Interviewer: The target is a NinB family protein from Hyphomicrobiales, possibly a single domain: MSDRFVDTEQARQMLILFIQAQKLPFTATLAPGKHRTTAQNRLQRKWMTEIAEQMPDEKAEYWRGYCKLRFGVPMLRAENEEFRAKYDAVVKPLSYEQKIAIMSEPLDLPVTRIMTTKQKTAYLDEIFRHFSEQGVILTIPDDPSLIGQPERRKVA

The starting binder is an antibody Fv: VH: EVQLVESGGGLVQPGRSLRLSCAASGFNFGLYEMHWVRQAPGKGLEWVSGIKPLFDTTGYADSVKGRFTISRDNAKNSLYLQMNSLRAEDTALYYCAKLRFSPDEGSYFFDVWGQGTMVTVSS VL: DIQMTQSPSSVSASVGDRVTITCRATQGIYSNLAWYQQKPGKAPKLLIYAASSLQSGVPSRFSGSGSGTDFTLTISSLQPEDFATYYCQQSYDEPFTFGGGTKVEIK

Predicted structure:
Amino acid sequence: MSDRFVDTEQARQMLILFIQAQKLPFTATLAPGKHRTTAQNRLQRKWMTEIAEQMPDEKAEYWRGYCKLRFGVPMLRAENEEFRAKYDAVVKPLSYEQKIAIMSEPLDLPVTRIMTTKQKTAYLDEIFRHFSEQGVILTIPDDPSLIGQPERRKVA
Amino acid sequence: EVQLVESGGGLVQPGRSLRLSCAASGFNFGLYEMHWVRQAPGKGLEWVSGIKPLFDTTGYADSVKGRFTISRDNAKNSLYLQMNSLRAEDTALYYCAKLRFSPDEGSYFFDVWGQGTMVTVSS
Amino acid sequence: DIQMTQSPSSVSASVGDRVTITCRATQGIYSNLAWYQQKPGKAPKLLIYAASSLQSGVPSRFSGSGSGTDFTLTISSLQPEDFATYYCQQSYDEPFTFGGGTKVEIK
Repeated sequence: MSDRFVDTEQARQMLILFIQAQKLPFTATLAPGKHRTTAQNRLQRKWMTEIAEQMPDEKAEYWRGYCKLRFGVPMLRAENEEFRAKYDAVVKPLSYEQKIAIMSEPLDLPVTRIMTTKQKTAYLDEIFRHFSEQGVILTIPDDPSLIGQPERRKVA
Repeated sequence: EVQLVESGGGLVQPGRSLRLSCAASGFNFGLYEMHWVRQAPGKGLEWVSGIKPLFDTTGYADSVKGRFTISRDNAKNSLYLQMNSLRAEDTALYYCAKLRFSPDEGSYFFDVWGQGTMVTVSS
Repeated sequence: DIQMTQSPSSVSASVGDRVTITCRATQGIYSNLAWYQQKPGKAPKLLIYAASSLQSGVPSRFSGSGSGTDFTLTISSLQPEDFATYYCQQSYDEPFTFGGGTKVEIK
């Protein structure tokens, strides 16, 4: 069973038809529509695996930390004053190796978890471009969802 | 060498439509966010619309929202602006611009601009 | 929407003069500001990004400073080729808004 994003009257009508076809009993949950973030998280994990398969010198967890450091930290530093102040005081003076280690498990500095939806979209775009220009083949999402569409946020 | 070349401008009456094109070369067009920026004669620069590379997410200035539609065709390395219900205040030189991200600074900017195509809306 | 107020609207200056152009945002944009130069009949050309980073190929007499809401472009010693209109632009949030421009003219 999958999430359905409902942002048009037509999508609502399709949801009603879907519900009518379901066998009882079932549970349904309605929440403010942000399912795009969950899809983005799954896509990121898939890409880290694909990168590691094609650049085998490092594991997927290394590449996850690499992307956080190279793309995530700059986006947060540019748009989140609290993050920038603390990061610049504590993390920025460290060596590259130490920064990568902090971005990866078990330390796993929070980066993508504190991004806005807008920032996470930009983050995925920059990852895709970076590795594609190096010849890495990343799976292009075959869903723009037939039911939902990406939403944009305009606030920091 | 990166180049952007706009076309499709002209003289049209209010309420009519035009479709602008921007031909891109010298870079992997499908990987970059692309924008339209316009400049009315003797006036400053005004952002019009943008389109992201991966999810084709679009943005519009309030002054054109609902009337203009940005699109892209990555196979043709082309950016488009469909302009409907044109008004006199849409008269401007329309530039195609490429958006760049600086990883060191975490900032975006327009690194390459086309020469522009002139749209004149008058009776 | 974030509005950018640029001043002055024009400057008359001589070759060798120091020129200062200011740009103010209606809300904090951190360092998400770019400066462009535009000569008559030409497309804008990027000078400065991220408030203070000099684009490759741009002469070192150009410098940018500021963060938050207040930003400055400085030309330390004006050259004949610097007579142009200069625009600031915030890249923090859509719509990506521009300042009204500053025309630098020969005195």

Where do they meet?

Designer: Mostly along target helices. The heavy chain (HC) covers Met75 and the stretch from Thr121 to Glu133, while the light chain (LC) meets Ala78, Glu79, Glu81 and Lys118. Residues marked HC or LC are the binder's, numbered sequentially along each chain; the rest are the target's. All structures and binding changes here are computed, not measured. Each mutant is compared with the parent, the best design so far.

Interviewer: Is HC T57Y bad news for predicted binding?

Designer: Yes, it's bad news. HC Thr57, in CDR-H2, has no steady target contact, and with tyrosine the complex has no reliable pose. The ring may be too bulky, but no lost contact explains it.

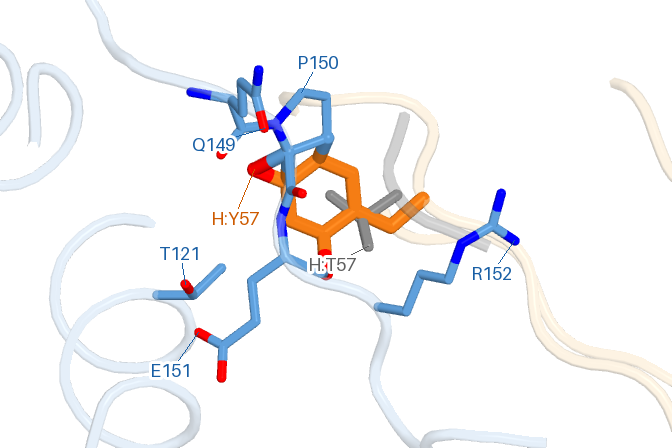
HC T57Y near Thr121, Gln149 and Arg152, with the old side chain gray, the new one orange and target residues blue. These views use one predicted model apiece and draw its polar contacts as dashes; the description keeps to bonds found in a majority of the models.

Interviewer: Assume HC G59S is introduced. Is binding predicted to drop?

Designer: Yes, it's predicted to drop. HC Gly59 also makes no lasting contact, and the mutant's placement is uncertain. Perhaps CDR-H2 needs glycine's small size or flexibility here.

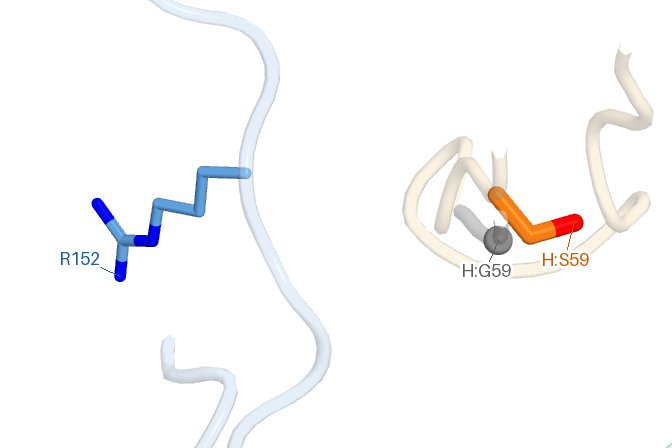
HC G59S beside Arg152.

Interviewer: Summarise the predicted binding consequence of HC D104N + LC D93S.

Designer: Reduced binding, with no dependable pose. HC Asp104 only grazes Arg77, whereas LC Asp93 forms a salt bridge with Lys118 that neutral serine cannot make. That loss is a plausible cause, but the substitutions aren't separated.

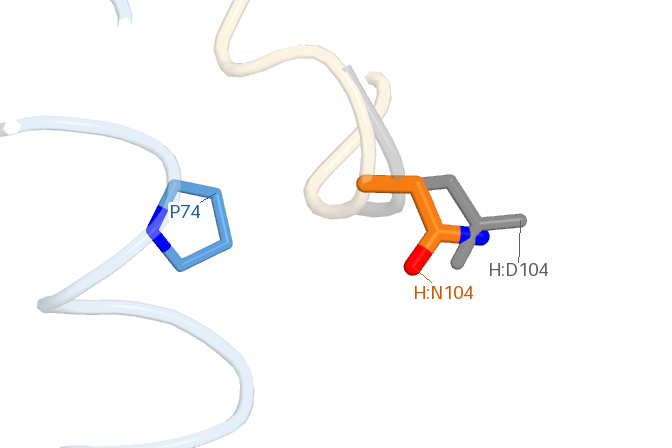
HC D104N near Pro74, with the mutant overlaid on the parent's pose.

Interviewer: Does HC P103Y spell trouble for predicted binding?

Designer: Yes, it does. HC Pro103 brushes Arg70 and Pro74, and the tyrosine mutant can't be placed reliably. Proline restricts the backbone, so replacing it may loosen CDR-H3.

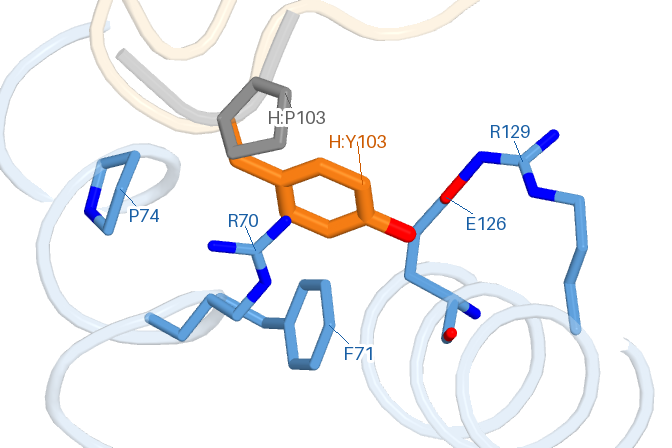
HC P103Y overlaid on the parent's pose, near Arg70, Phe71 and Pro74.

Interviewer: Suppose we introduce HC L54H. Is binding expected to fall?

Designer: Yes, it's expected to fall. HC Leu54 rests against Phe128, while histidine yields no convincing arrangement. A polar ring probably suits that hydrophobic surface less well.

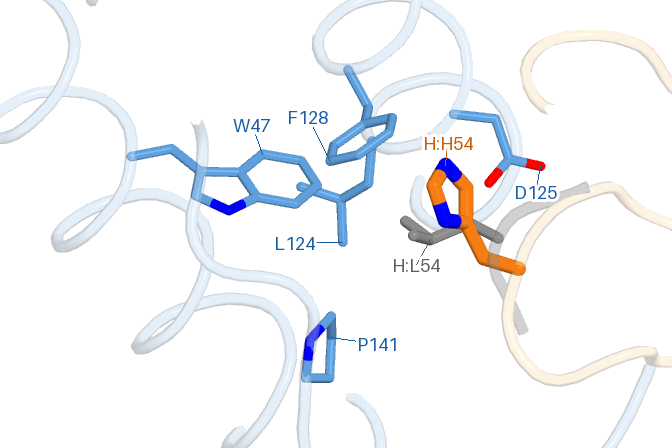
HC L54H overlaid on the parent's pose, among Trp47, Leu124 and Phe128.

Interviewer: What is the computed consequence of HC T58H?

Designer: Weaker binding. HC Thr58 has no persistent target contact, and the mutant's pose is uncertain, so the contacts offer no explanation.

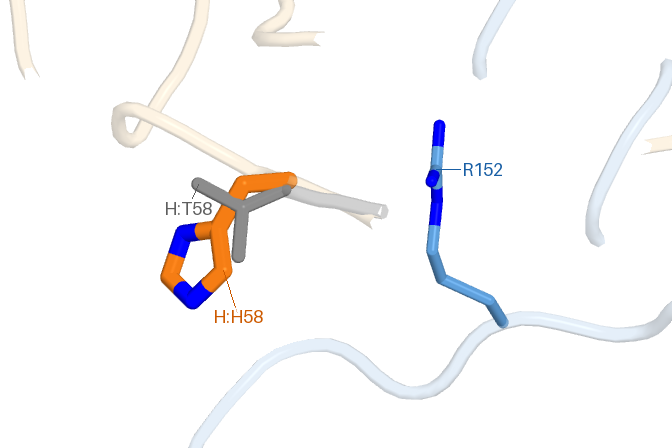
HC T58H overlaid on the parent's pose, near Arg152.

Interviewer: Is HC Y32P bad for modelled binding?

Designer: Yes, it's bad, and no clear pose emerges. HC Tyr32 lies against Arg129 and hydrogen-bonds to Glu133. Proline has neither the aromatic ring nor the hydroxyl, and it may also distort CDR-H1.

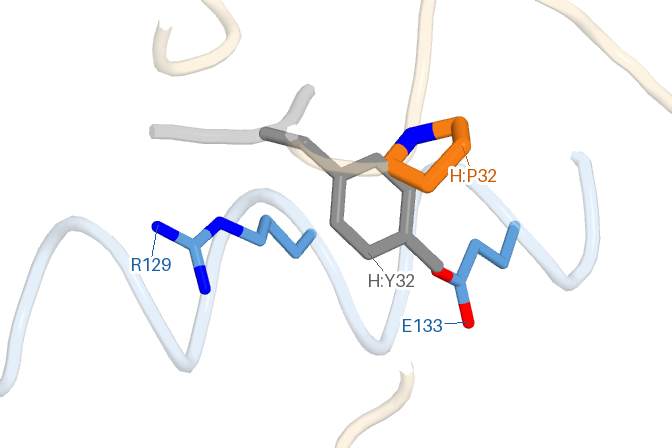
HC Y32P beside Arg129 and Glu133.

Interviewer: Assume HC L54K. Is binding predicted to drop?

Designer: Yes, it's predicted to drop. Lysine puts a charge where leucine meets Phe128, and the docking becomes unreliable. Together with the histidine result, this suggests the position prefers a nonpolar side chain.

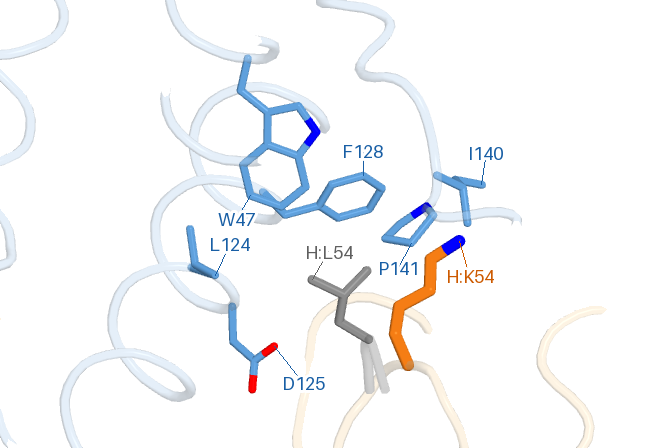
HC L54K overlaid on the parent's pose, among Trp47, Leu124, Phe128 and Ile140.

Interviewer: Summarise the predicted effect of LC E94Q.

Designer: Reduced binding, without a trustworthy pose. LC Glu94 holds no steady contact in the parent. Glutamine keeps its size but removes its charge, so longer-range attraction to Arg152 and Arg153 may matter.

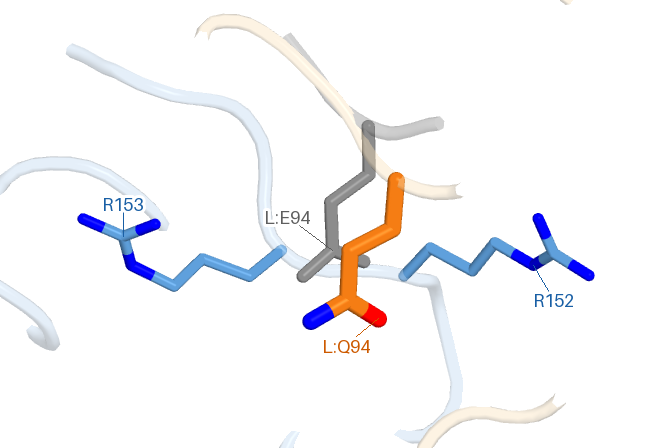
LC E94Q near Arg152 and Arg153.

Interviewer: Is HC G106V + LC Y92D bad news for predicted binding?

Designer: Yes, it's bad news, and the pose is unresolved. HC Gly106 skims Pro74, Met75 and Ala78, where valine might be crowded. LC Tyr92 leans on Glu79, which aspartate might repel, and its backbone hydrogen-bonds to Lys118. Either substitution could be responsible.

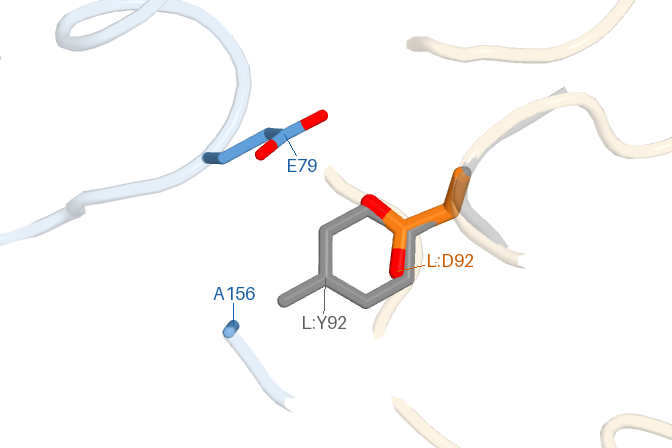
LC Y92D near Glu79, with the mutant overlaid on the parent's pose.

Interviewer: With HC F101S + HC D104N, is binding expected to weaken?

Designer: Yes, it's expected to weaken. HC Phe101 packs against Met75 and Glu126, a surface serine is too small to cover, and the mutant finds no well-defined position. HC D104N again has a partner, so its own effect remains unknown.

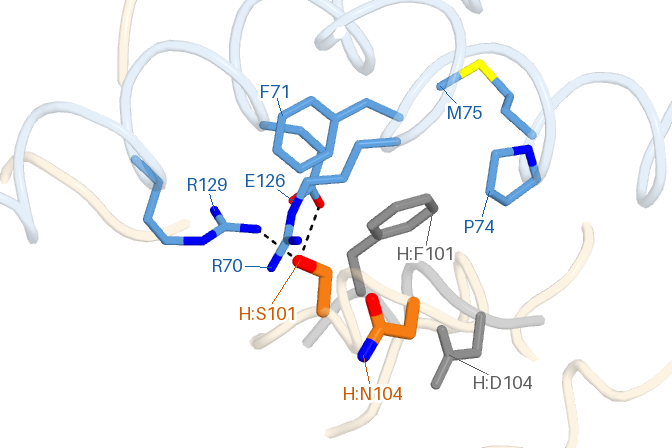
HC F101S + HC D104N near Pro74, Met75 and Glu126.

Interviewer: Sum up what LC Y92T does to modelled binding.

Designer: It lowers binding and leaves the pose in doubt. Threonine could still offer a backbone hydrogen bond to Lys118, but lacks the ring that meets Glu79. Aspartate lacks it too, so the ring probably matters.

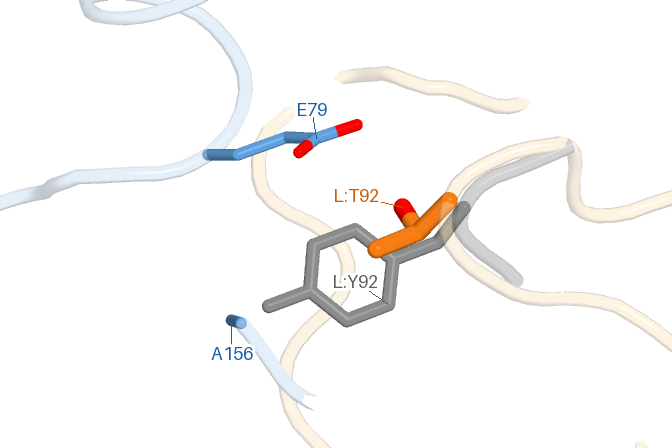
LC Y92T overlaid on the parent's pose, near Glu79.

Interviewer: Is HC K52R bad news for predicted binding?

Designer: No, it's good news. HC Lys52 packs against Thr121; arginine keeps that contact and adds a salt bridge to Asp125. LC Glu94 also gains contact with Arg152. Arginine's longer reach and broad charged tip likely outweigh two new like-charge approaches, its own to Arg153 and that of HC Glu33 to Asp125. This mutant becomes the parent.

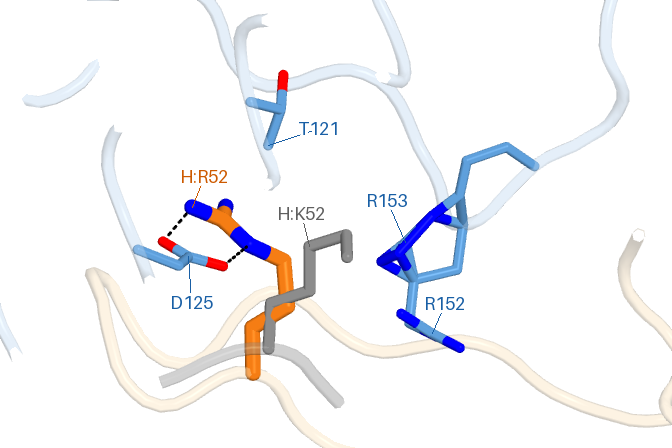
HC K52R among Thr121, Asp125, Arg152 and Arg153.

Interviewer: Assume HC L31Y + HC E33W is added. Is binding predicted to drop?

Designer: No, it's predicted to rise greatly, making this the new parent. HC Tyr31 covers Phe128, Arg129, Ser132 and Glu133, as leucine does, but with a broader aromatic face. HC Trp33 makes no steady target contact, giving up glutamate's salt bridge with Arg152 but removing the like charge near Asp125.

The pose also shifts. HC Asn28 gains packing on Glu133, HC Leu54 on Leu124 and HC Tyr108 on Glu126, while LC Glu94 leaves Arg152. Better fit and less repulsion may both contribute, and neither substitution can be credited alone.

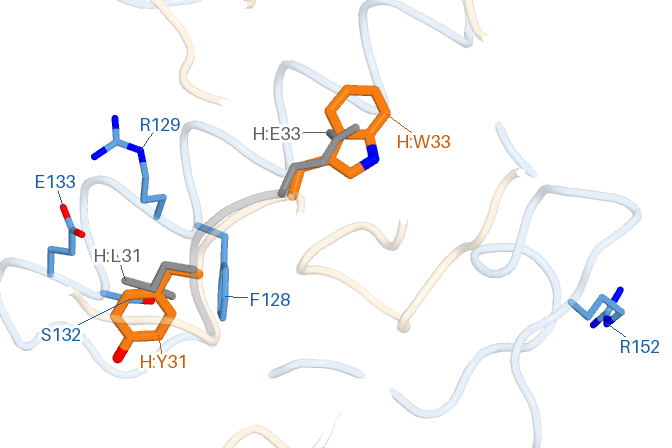
HC L31Y + HC E33W with Phe128, Arg129, Ser132, Glu133 and Arg152.

Interviewer: Summarise the computed binding consequence of HC G30A.

Designer: Essentially unaltered binding. Glycine and alanine both make only glancing contact with Phe128, so the added methyl seems to do little. The parent keeps glycine.

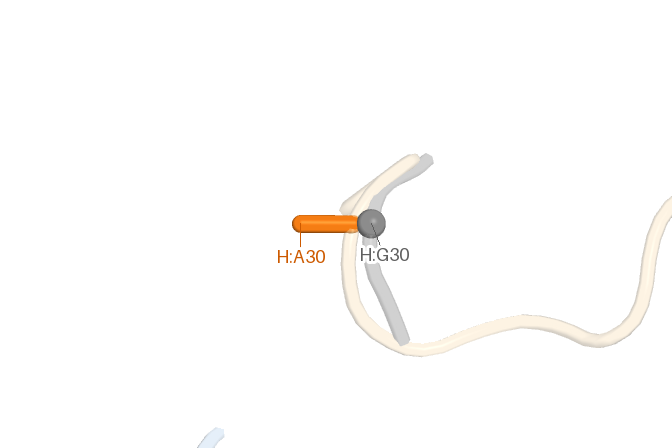
HC G30A, with no target residue close enough to show.

Interviewer: Is HC F29L bad for predicted binding?

Designer: No, it's good, and it is carried forward. Neither side chain steadily touches the target. Elsewhere, HC Phe101 gains packing on Phe71 and LC Asn32 a hydrogen bond to Glu79, while HC Asn28 loses Glu133 and HC Phe55 loses Leu43. The effect is presumably indirect, with the smaller side chain letting CDR-H1 settle differently.

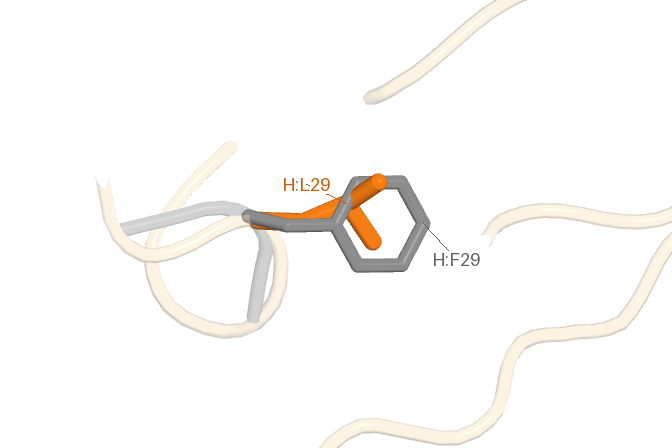
HC F29L, with no target residue near enough to draw.

Interviewer: Which design is best overall?

Designer: The one carrying HC F29L + HC L31Y + HC E33W + HC K52R. Its interface is confidently modelled, and it is predicted to bind far better than the starting binder.

Its sequence is: VH: EVQLVESGGGLVQPGRSLRLSCAASGFNLGYYWMHWVRQAPGKGLEWVSGIRPLFDTTGYADSVKGRFTISRDNAKNSLYLQMNSLRAEDTALYYCAKLRFSPDEGSYFFDVWGQGTMVTVSS VL: DIQMTQSPSSVSASVGDRVTITCRATQGIYSNLAWYQQKPGKAPKLLIYAASSLQSGVPSRFSGSGSGTDFTLTISSLQPEDFATYYCQQSYDEPFTFGGGTKVEIK

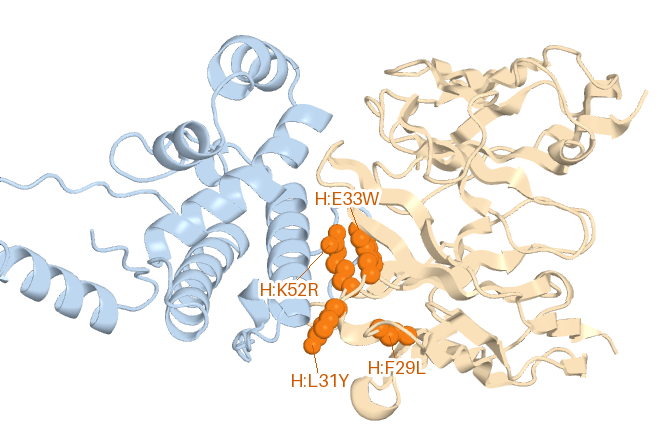
The final complex, with the target pale blue, the binder pale orange and the substituted side chains as orange spheres.

Interviewer: What does this target want from a binder?

Designer: The predictions favor aromatic side chains along its helices: HC Tyr31 and HC Tyr32 over Phe128 to Glu133, HC Phe101 against Phe71 and Met75, HC Tyr108 at Glu126, and LC Tyr30 and LC Tyr92 at Glu79. Nonpolar HC Leu54 suits the patch formed by Trp47, Leu124, Phe128 and Ile140, with HC Phe55 alongside.

They also favor matched charges: HC Arg52 with Asp125, LC Asp93 with Lys118 and, in the final model, LC Asp1 with Arg152 and LC Glu94 with Arg153. Away from direct contact, they prefer HC Leu29 and, at least together with HC Tyr31, HC Trp33.

They argue against polar residues at HC position 54, losing the rings of HC Tyr32 or LC Tyr92, neutralising LC Glu94 and replacing HC Pro103 with tyrosine. HC positions 57 to 59 are best kept small, even though they make no steady contact with the target.